The target was an IrrE N-terminal-like domain-containing protein from Gammaproteobacteria: MKHRKLGNKVTPLSRDKIKMQANRLRNVLGIAKPEVDVCRLLDIFMEYEIASYEVVEDDELGEEEAVTYPDEGRIVIKQSIYDGAAAGDGHCRFTIAHEFGHLFLHKNQIHHSYARNRREHKVFEDSEWQADEFASAFLIDDTLINASDDIQSVAEKFGVSRTAAGMKLKKIR

The starting design was an 83-residue minibinder: MKKKKKMTKEKRIKLFKKRFKFFLILVKIFREAVEKREEKGWFLDDATPETIRKGEKALDEFLEEMEEDMMEELEEYEEEEKQ

Modelled complex:
């Protein structure tokens, strides 16, 4: 991720708190394998009425790859992103996990509904930073990272890009 | 002082109900994942006892967090009643 767009001001969450929440969700869902099937999770979330999702033609979303409306429980995903994730593409899988971050971390953000000068919020209050941190923690269970793992082996083990693997290894080492 | 909206009792109850409903959905998902662990295409089709214990622990942690939040709400209510 070269340039993260600025998100909304939300309730602050530390990296450790986001990791804890991502791990708890992964464990409750029974996900034990290193590679998380995000497309299967979309189906599970819809089946159990946690969130609906729809896949739309790419030109229907403009520059956004996917969008989540947390309080509606609704995720909209470009066809190219969904198909890429189903085919195992690390960027596309990360994009969907990023939307899970919005879904689970950004419900009920009513405390920030007034006074919208976004220049004043910090990284720990930024919704896009939080969703990226969630996606990283959710897709890369660092208890499964061995001392001998490098960027390439993490990328292969968890089905993430080399960039995402490198950023994760920097944070834990 | 300016009128700053404090979350009403009704709003606080509604948020707690949402969190509790979400917890119950997680319990349902976990229970069905364990029951269907022999079926192909379900998350736990290769599950070990450790995977199941991790899920149980995660549910306990969600419940414990809700209990802590509820106790904080009750303490705040008691302090408000003293004024």
């Amino acid at each position: 991720m070269k340039h993260r767009k600025l998100g909304n001001k939300v309730t602050p969450l530390s990296r450790d708190k986001i990791k804890m929440q991502a791990n708890r969700l992964r464990n409750v869902l029974g996900i034990a394998k290193p590679e998380v099937d995000v497309c299967r999770l979309l189906d599970i979330f819809m089946e159990y009425e946690i969130a609906s999702y729809e896949v739309v033609e790419d030109d229907e979303l403009g520059e956004e790859e996917a969008v989540t409306y947390p309080d509606e429980g609704r995720i909209v995903i470009k066809q190219s992103i969904y198909d890429g994730a189903a085919a195992g593409d690390g960027h596309c899988r990360f994009t969907i996990a990023h939307e899970f971050g919005h879904l689970f971390l950004h419900k009920n953000q009513i405390h920030h509904s007034y006074a919208r000068n976004r220049r004043e919020h910090k990284v720990f209050e930024d919704s896009e930073w939080q969703a990226d941190e969630f996606a990283s923690a959710f897709l890369i269970d660092d208890t499964l990272i061995n001392a001998s793992d490098d960027i390439q082996s993490v990328a292969e083990k968890f089905g993430v890009s080399r960039t995402a693997a490198g950023m994760k290894l920097k944070k834990i080492r | 002082m300016k009128k700053k909206k404090k979350m009403t009792k009704e709003k606080r109850i509604k948020l707690f109900k949402k969190r509790f409903k979400f917890f119950l959905i997680l319990v349902k998902i976990f229970r069905e994942a364990v029951e269907k662990r022999e079926e192909k295409g379900w998350f736990l089709d290769d599950a070990t006892p450790e995977t199941i214990r991790k899920g149980e622990k995660a549910l306990d942690e969600f419940l414990e967090e809700m209990e802590e939040d509820m106790m904080e709400e009750l303490e705040e209510y008691e302090e408000e009643e003293k004024q």

The site combined the target's hydrophobic V28, I31, L41, I44, Y48, I50 and F104 with its basic R24, K33 and R40. The binder met it with two helices and the loop between them. All structures and binding outcomes here are computed predictions, with no measured affinities behind them. Each mutant was compared with the parent sequence, the best design up to that point.

## Mutant 1: E61N

E61N left predicted binding about level. In the binder's second helix, E61 had formed a salt bridge with target R24, whereas the shorter, neutral asparagine made no lasting contact. The bridge appeared dispensable, perhaps because binder E65 also paired with R24.

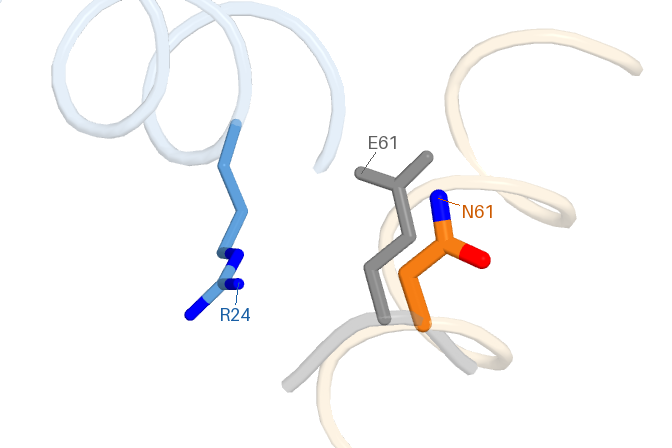
E61N beside target R24, with the old side chain gray, the new one orange and target residues blue. Each close-up shows one of several predicted models, with close polar atoms joined by dashes; only those that persist from model to model count as bonds in the text.

## Mutant 2: K54P

K54P brought a large predicted loss. K54, also in the second helix, had rested against target N27, but with proline no reliable complex could be modelled. Proline lacks the backbone NH that a helix uses for hydrogen bonding, so it may have disturbed the helix as well as removing the contact.

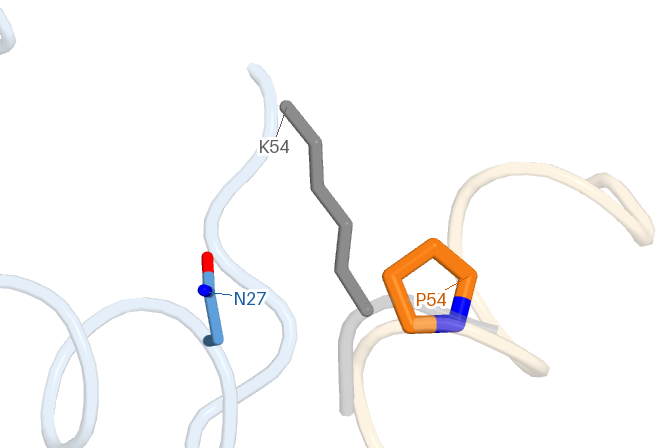
K54P next to target N27.

## Mutant 3: K54E

With K54E, computed binding went down sharply. Glutamate only grazed target N27, and binder K18 lost its hydrogen bond to target N108. Since glutamate suits helices, the result suggested that lysine's reach or positive charge mattered here.

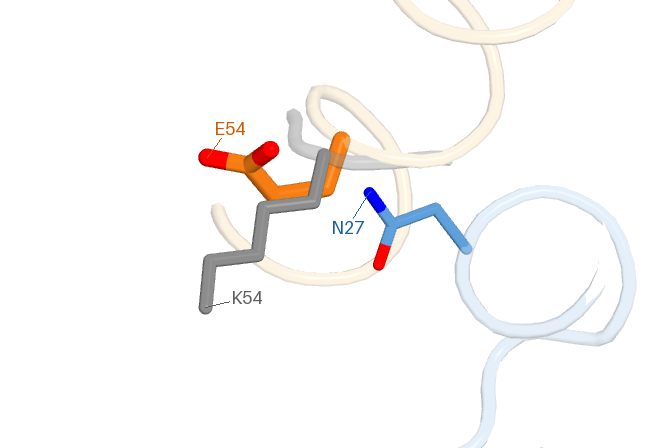
K54E with target N27.

## Mutant 4: D45W

D45W made little difference in silico. The binder's loop gave up a salt bridge to target K33, and the indole ring lay against target G30 instead. Either the new packing offset the lost charge pair, or neither contributed much.

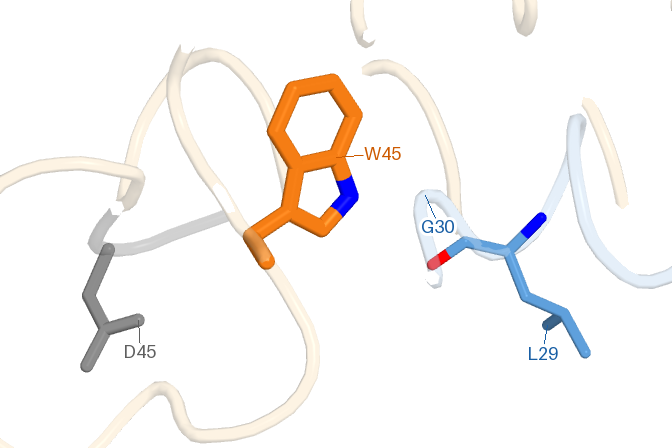
D45W near target L29 and G30, with the old binder superimposed on the new pose.

## Mutant 5: K11D and K54W

Predicted binding was far weaker with K11D and K54W together. Binder K11, in the first helix, had touched target I110, and K54 had touched target N27; the mutant had no dependable pose. The swaps could not be separated, although the loss fitted the earlier sensitivity of position 54.

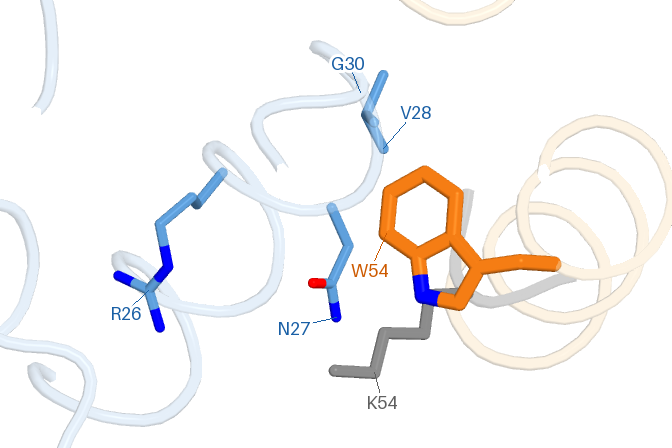
K54W among target R26, N27, V28 and G30.

## Mutant 6: E65Y

E65Y underperformed in silico. The glutamate in the binder's second helix had formed a salt bridge with target R24, which tyrosine hardly reached. Unlike position 61, this position seemed to need its negative charge.

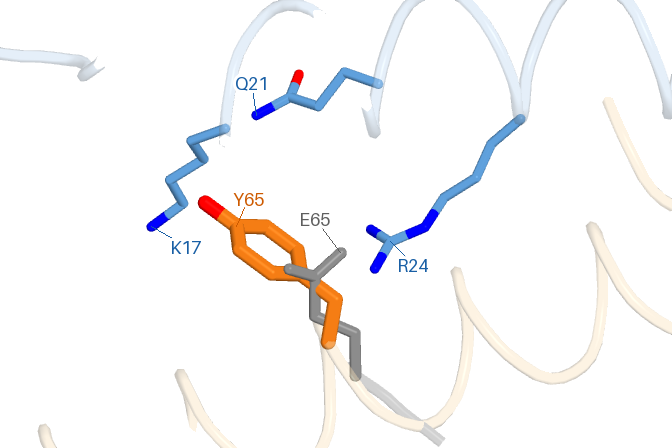
E65Y facing target K17, Q21 and R24.

## Mutant 7: L15M

Computed binding held steady with L15M. Methionine lay against target N108 as leucine had, suggesting that this spot on the binder's first helix accepted either nonpolar side chain.

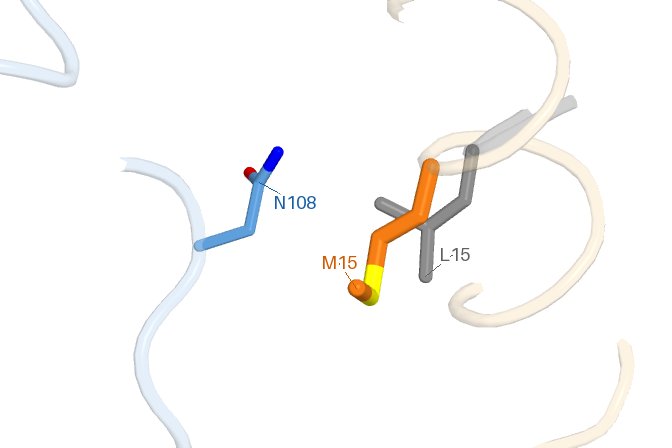
L15M against target N108.

## Mutant 8: L44S

L44S gave neither a predicted gain nor a loss. Leucine in the binder's loop had packed against target G30, while the small, polar serine merely brushed G30 and A32. In this pose, the leucine contact apparently counted for little.

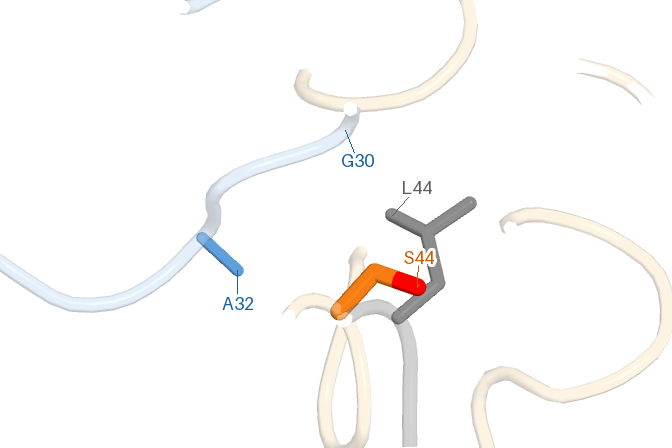
L44S beside target G30 and A32.

## Mutant 9: E65R

E65R was far inferior by the score. The salt bridge to target R24 gave way to two positive charges close together. The pose shifted, and binder F43 gained a backbone hydrogen bond to target R40. Repulsion plausibly explained why reversing the charge cost more than removing it with tyrosine.

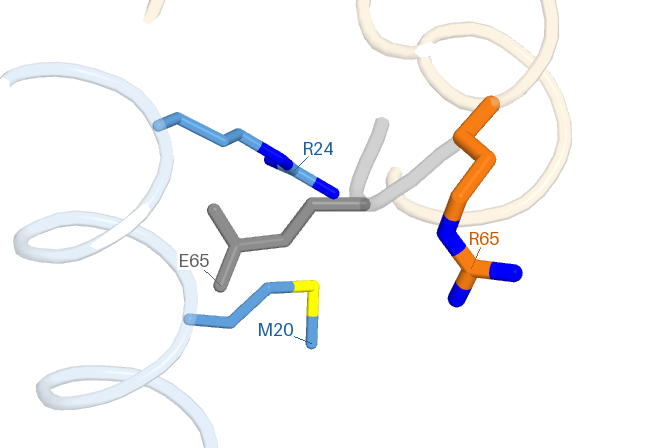
E65R near target M20 and R24, with the old binder overlaid on the new pose.

## Mutant 10: K4E and K28R

Combining K4E and K28R scarcely moved predicted binding. Near the binder's N terminus, position 4 lost a faint contact with target Y114. In the first helix, arginine kept the charge of K28 but only skimmed target Y48, against which lysine had packed. Neither contact looked essential.

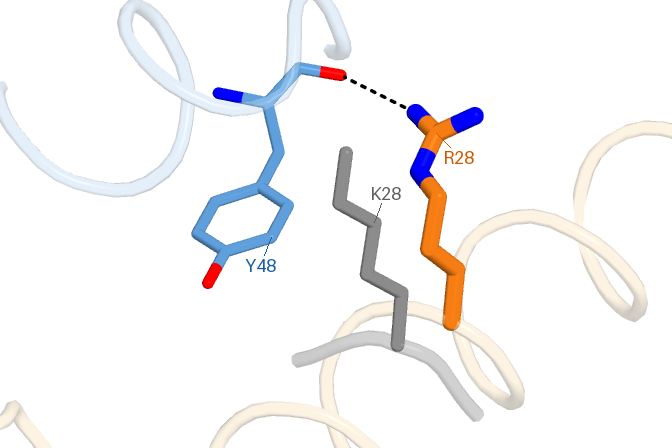
K28R alongside target Y48.

## Mutant 11: K4R and E61F

The mutant with K4R and E61F matched the parent sequence in silico. Binder R4 had no persistent target contact, and F61 packed against target R24 without the former salt bridge. This agreed with E61N: the charge at 61 seemed optional.

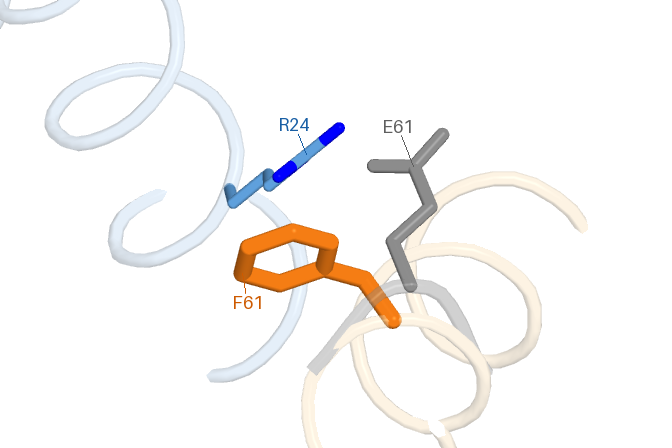
E61F against target R24.

## Mutant 12: W42A and L74M

W42A with L74M left computed binding essentially unchanged. The tryptophan in the binder's loop had covered target I44 and Y48, whereas alanine just grazed target R40. Position 74, in the second helix, stayed off the interface. The contacts did not explain why losing so large a ring was tolerated.

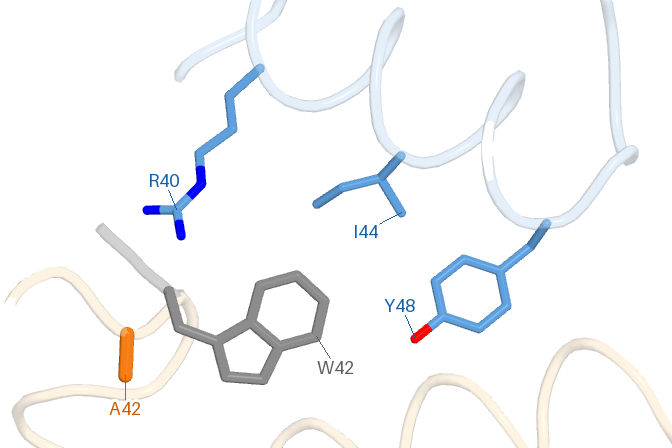
W42A with target R40, I44 and Y48.

## Mutant 13: K11Q

K11Q produced a predicted gain and became the parent sequence. Glutamine abandoned the lysine's contact with target I110 and made no stable one of its own. Elsewhere, binder E65 gained a salt bridge to target K17, while binder K18 and T51 lost contact with target N108 and G30, respectively. The benefit was probably indirect, perhaps arising through the new bridge.

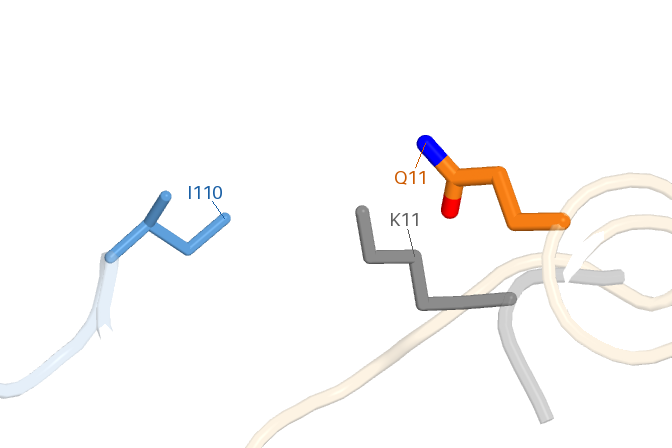
K11Q near target I110.

## Mutant 14: L26K and F43L

L26K and F43L together sent computed binding steeply down. L26, in the binder's first helix, had packed against target V28, and the loop's F43 against target I31, R40, L41 and I44. No trustworthy pose emerged. Placing a charge against valine or shrinking the aromatic side chain could each have been responsible.

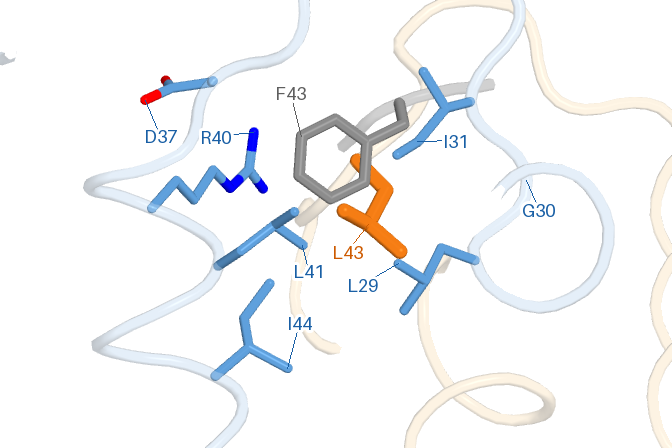
F43L amid target L29, G30, I31, D37, R40, L41 and I44.

## Mutant 15: I29P and A47W

Predicted binding was weaker with I29P and A47W. In the binder's first helix, I29 had contacted target L29 and Y48; proline retained only Y48. In the loop, A47 had brushed target A32, but tryptophan found no steady partner. The pose moved, bringing binder W42 onto target V28, L29 and Y48 while binder K28 and E32 left Y48. Helix distortion by proline was a plausible cause, though neither swap was tested alone.

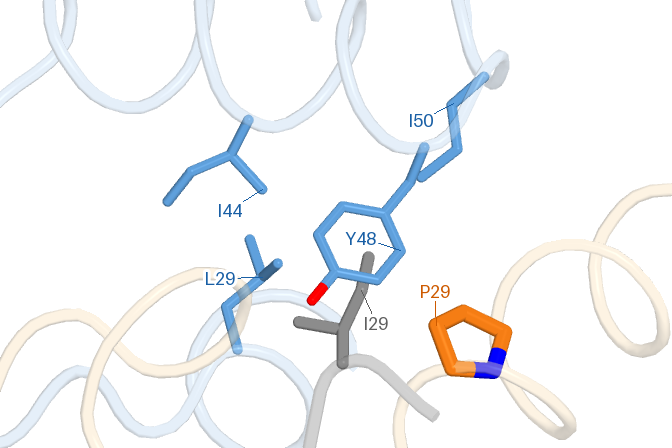
I29P with target L29, I44, Y48 and I50.

## Mutant 16: K18N and F22Y

K18N with F22Y outperformed the parent sequence in silico, and both swaps, in the binder's first helix, were carried forward. K18 had lacked a steady contact, but asparagine hydrogen-bonded to the backbone of target F104, L105 and K107. F22 had packed against target I50 and F104; tyrosine kept F104, packed against target Q21 and hydrogen-bonded to its backbone.

The pose shifted too, with binder L26 reaching target L25 and binder K28 bonding to the backbone of target Y48, although other contacts with Y48 were lost. The amide and hydroxyl probably suited backbone groups available where the target's helices ended or faced the binder, but neither swap could take sole credit.

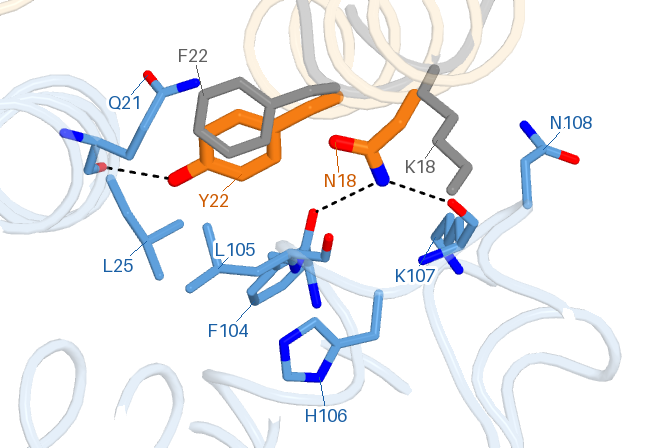
F22Y and K18N with target Q21, L25, F104, L105, H106, K107 and N108, the old binder laid over the new pose.

## Mutant 17: I29L

I29L was superior by the score and was kept. Binder I29 had touched target V28, L29 and I50, whereas leucine packed against target L29 and F45. Binder K28 moved its packing from target I50 to Y48, binder K54 regained target N27, and binder K36 lost a salt bridge to target E47. Leucine branches farther from the backbone and favors helices, so it may have fitted this hydrophobic patch better than isoleucine or proline.

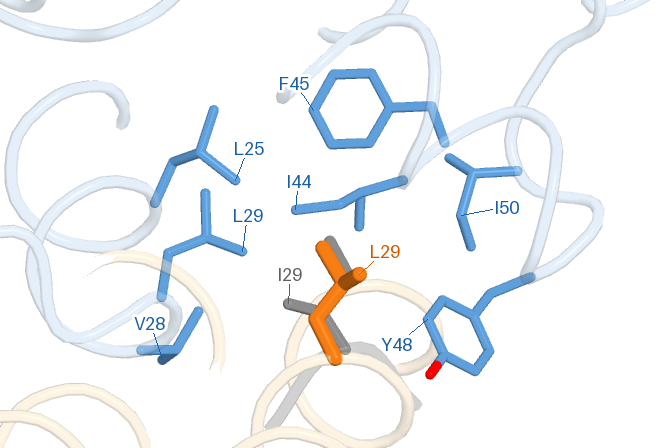
I29L surrounded by target L25, V28, L29, I44, F45, Y48 and I50.

## The resulting design

The best design overall carried K11Q, K18N, F22Y and I29L: MKKKKKMTKEQRIKLFKNRFKYFLILVKLFREAVEKREEKGWFLDDATPETIRKGEKALDEFLEEMEEDMMEELEEYEEEEKQ

Its predicted binding was far stronger than that of the starting design, and its interface was modelled with confidence.

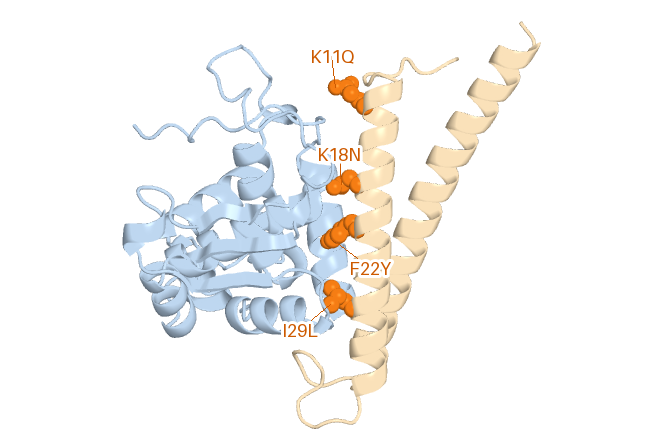
The final complex, with the target pale blue, the binder pale orange and side chains differing from the start as orange spheres.

## What the target wants

The predictions favored a hydrophobic center, with binder L29 against target L29 and F45, supported by binder I25, L26, F30 and L59 around target L25, V28 and I50. In the final pose, the binder's F43 met target L29, I44 and Y48, while its L44 occupied the patch around target I31 and L41. The earlier tolerance of L44S therefore might not carry over.

Around that center, the predictions favored an acid at binder position 65 facing target K17 and R24, lysine at 54 beside target N27, and neutral glutamine at 11. Asparagine at 18 and tyrosine at 22 were favored as a pair, hydrogen-bonding to the target's backbone. Binder positions 4, 15, 28, 42, 45, 61 and 74 tolerated the swaps tried in the starting design.

The predictions argued against losing or reversing the charge at 65, replacing K54, combining L26K with F43L, and placing proline in the binding helices.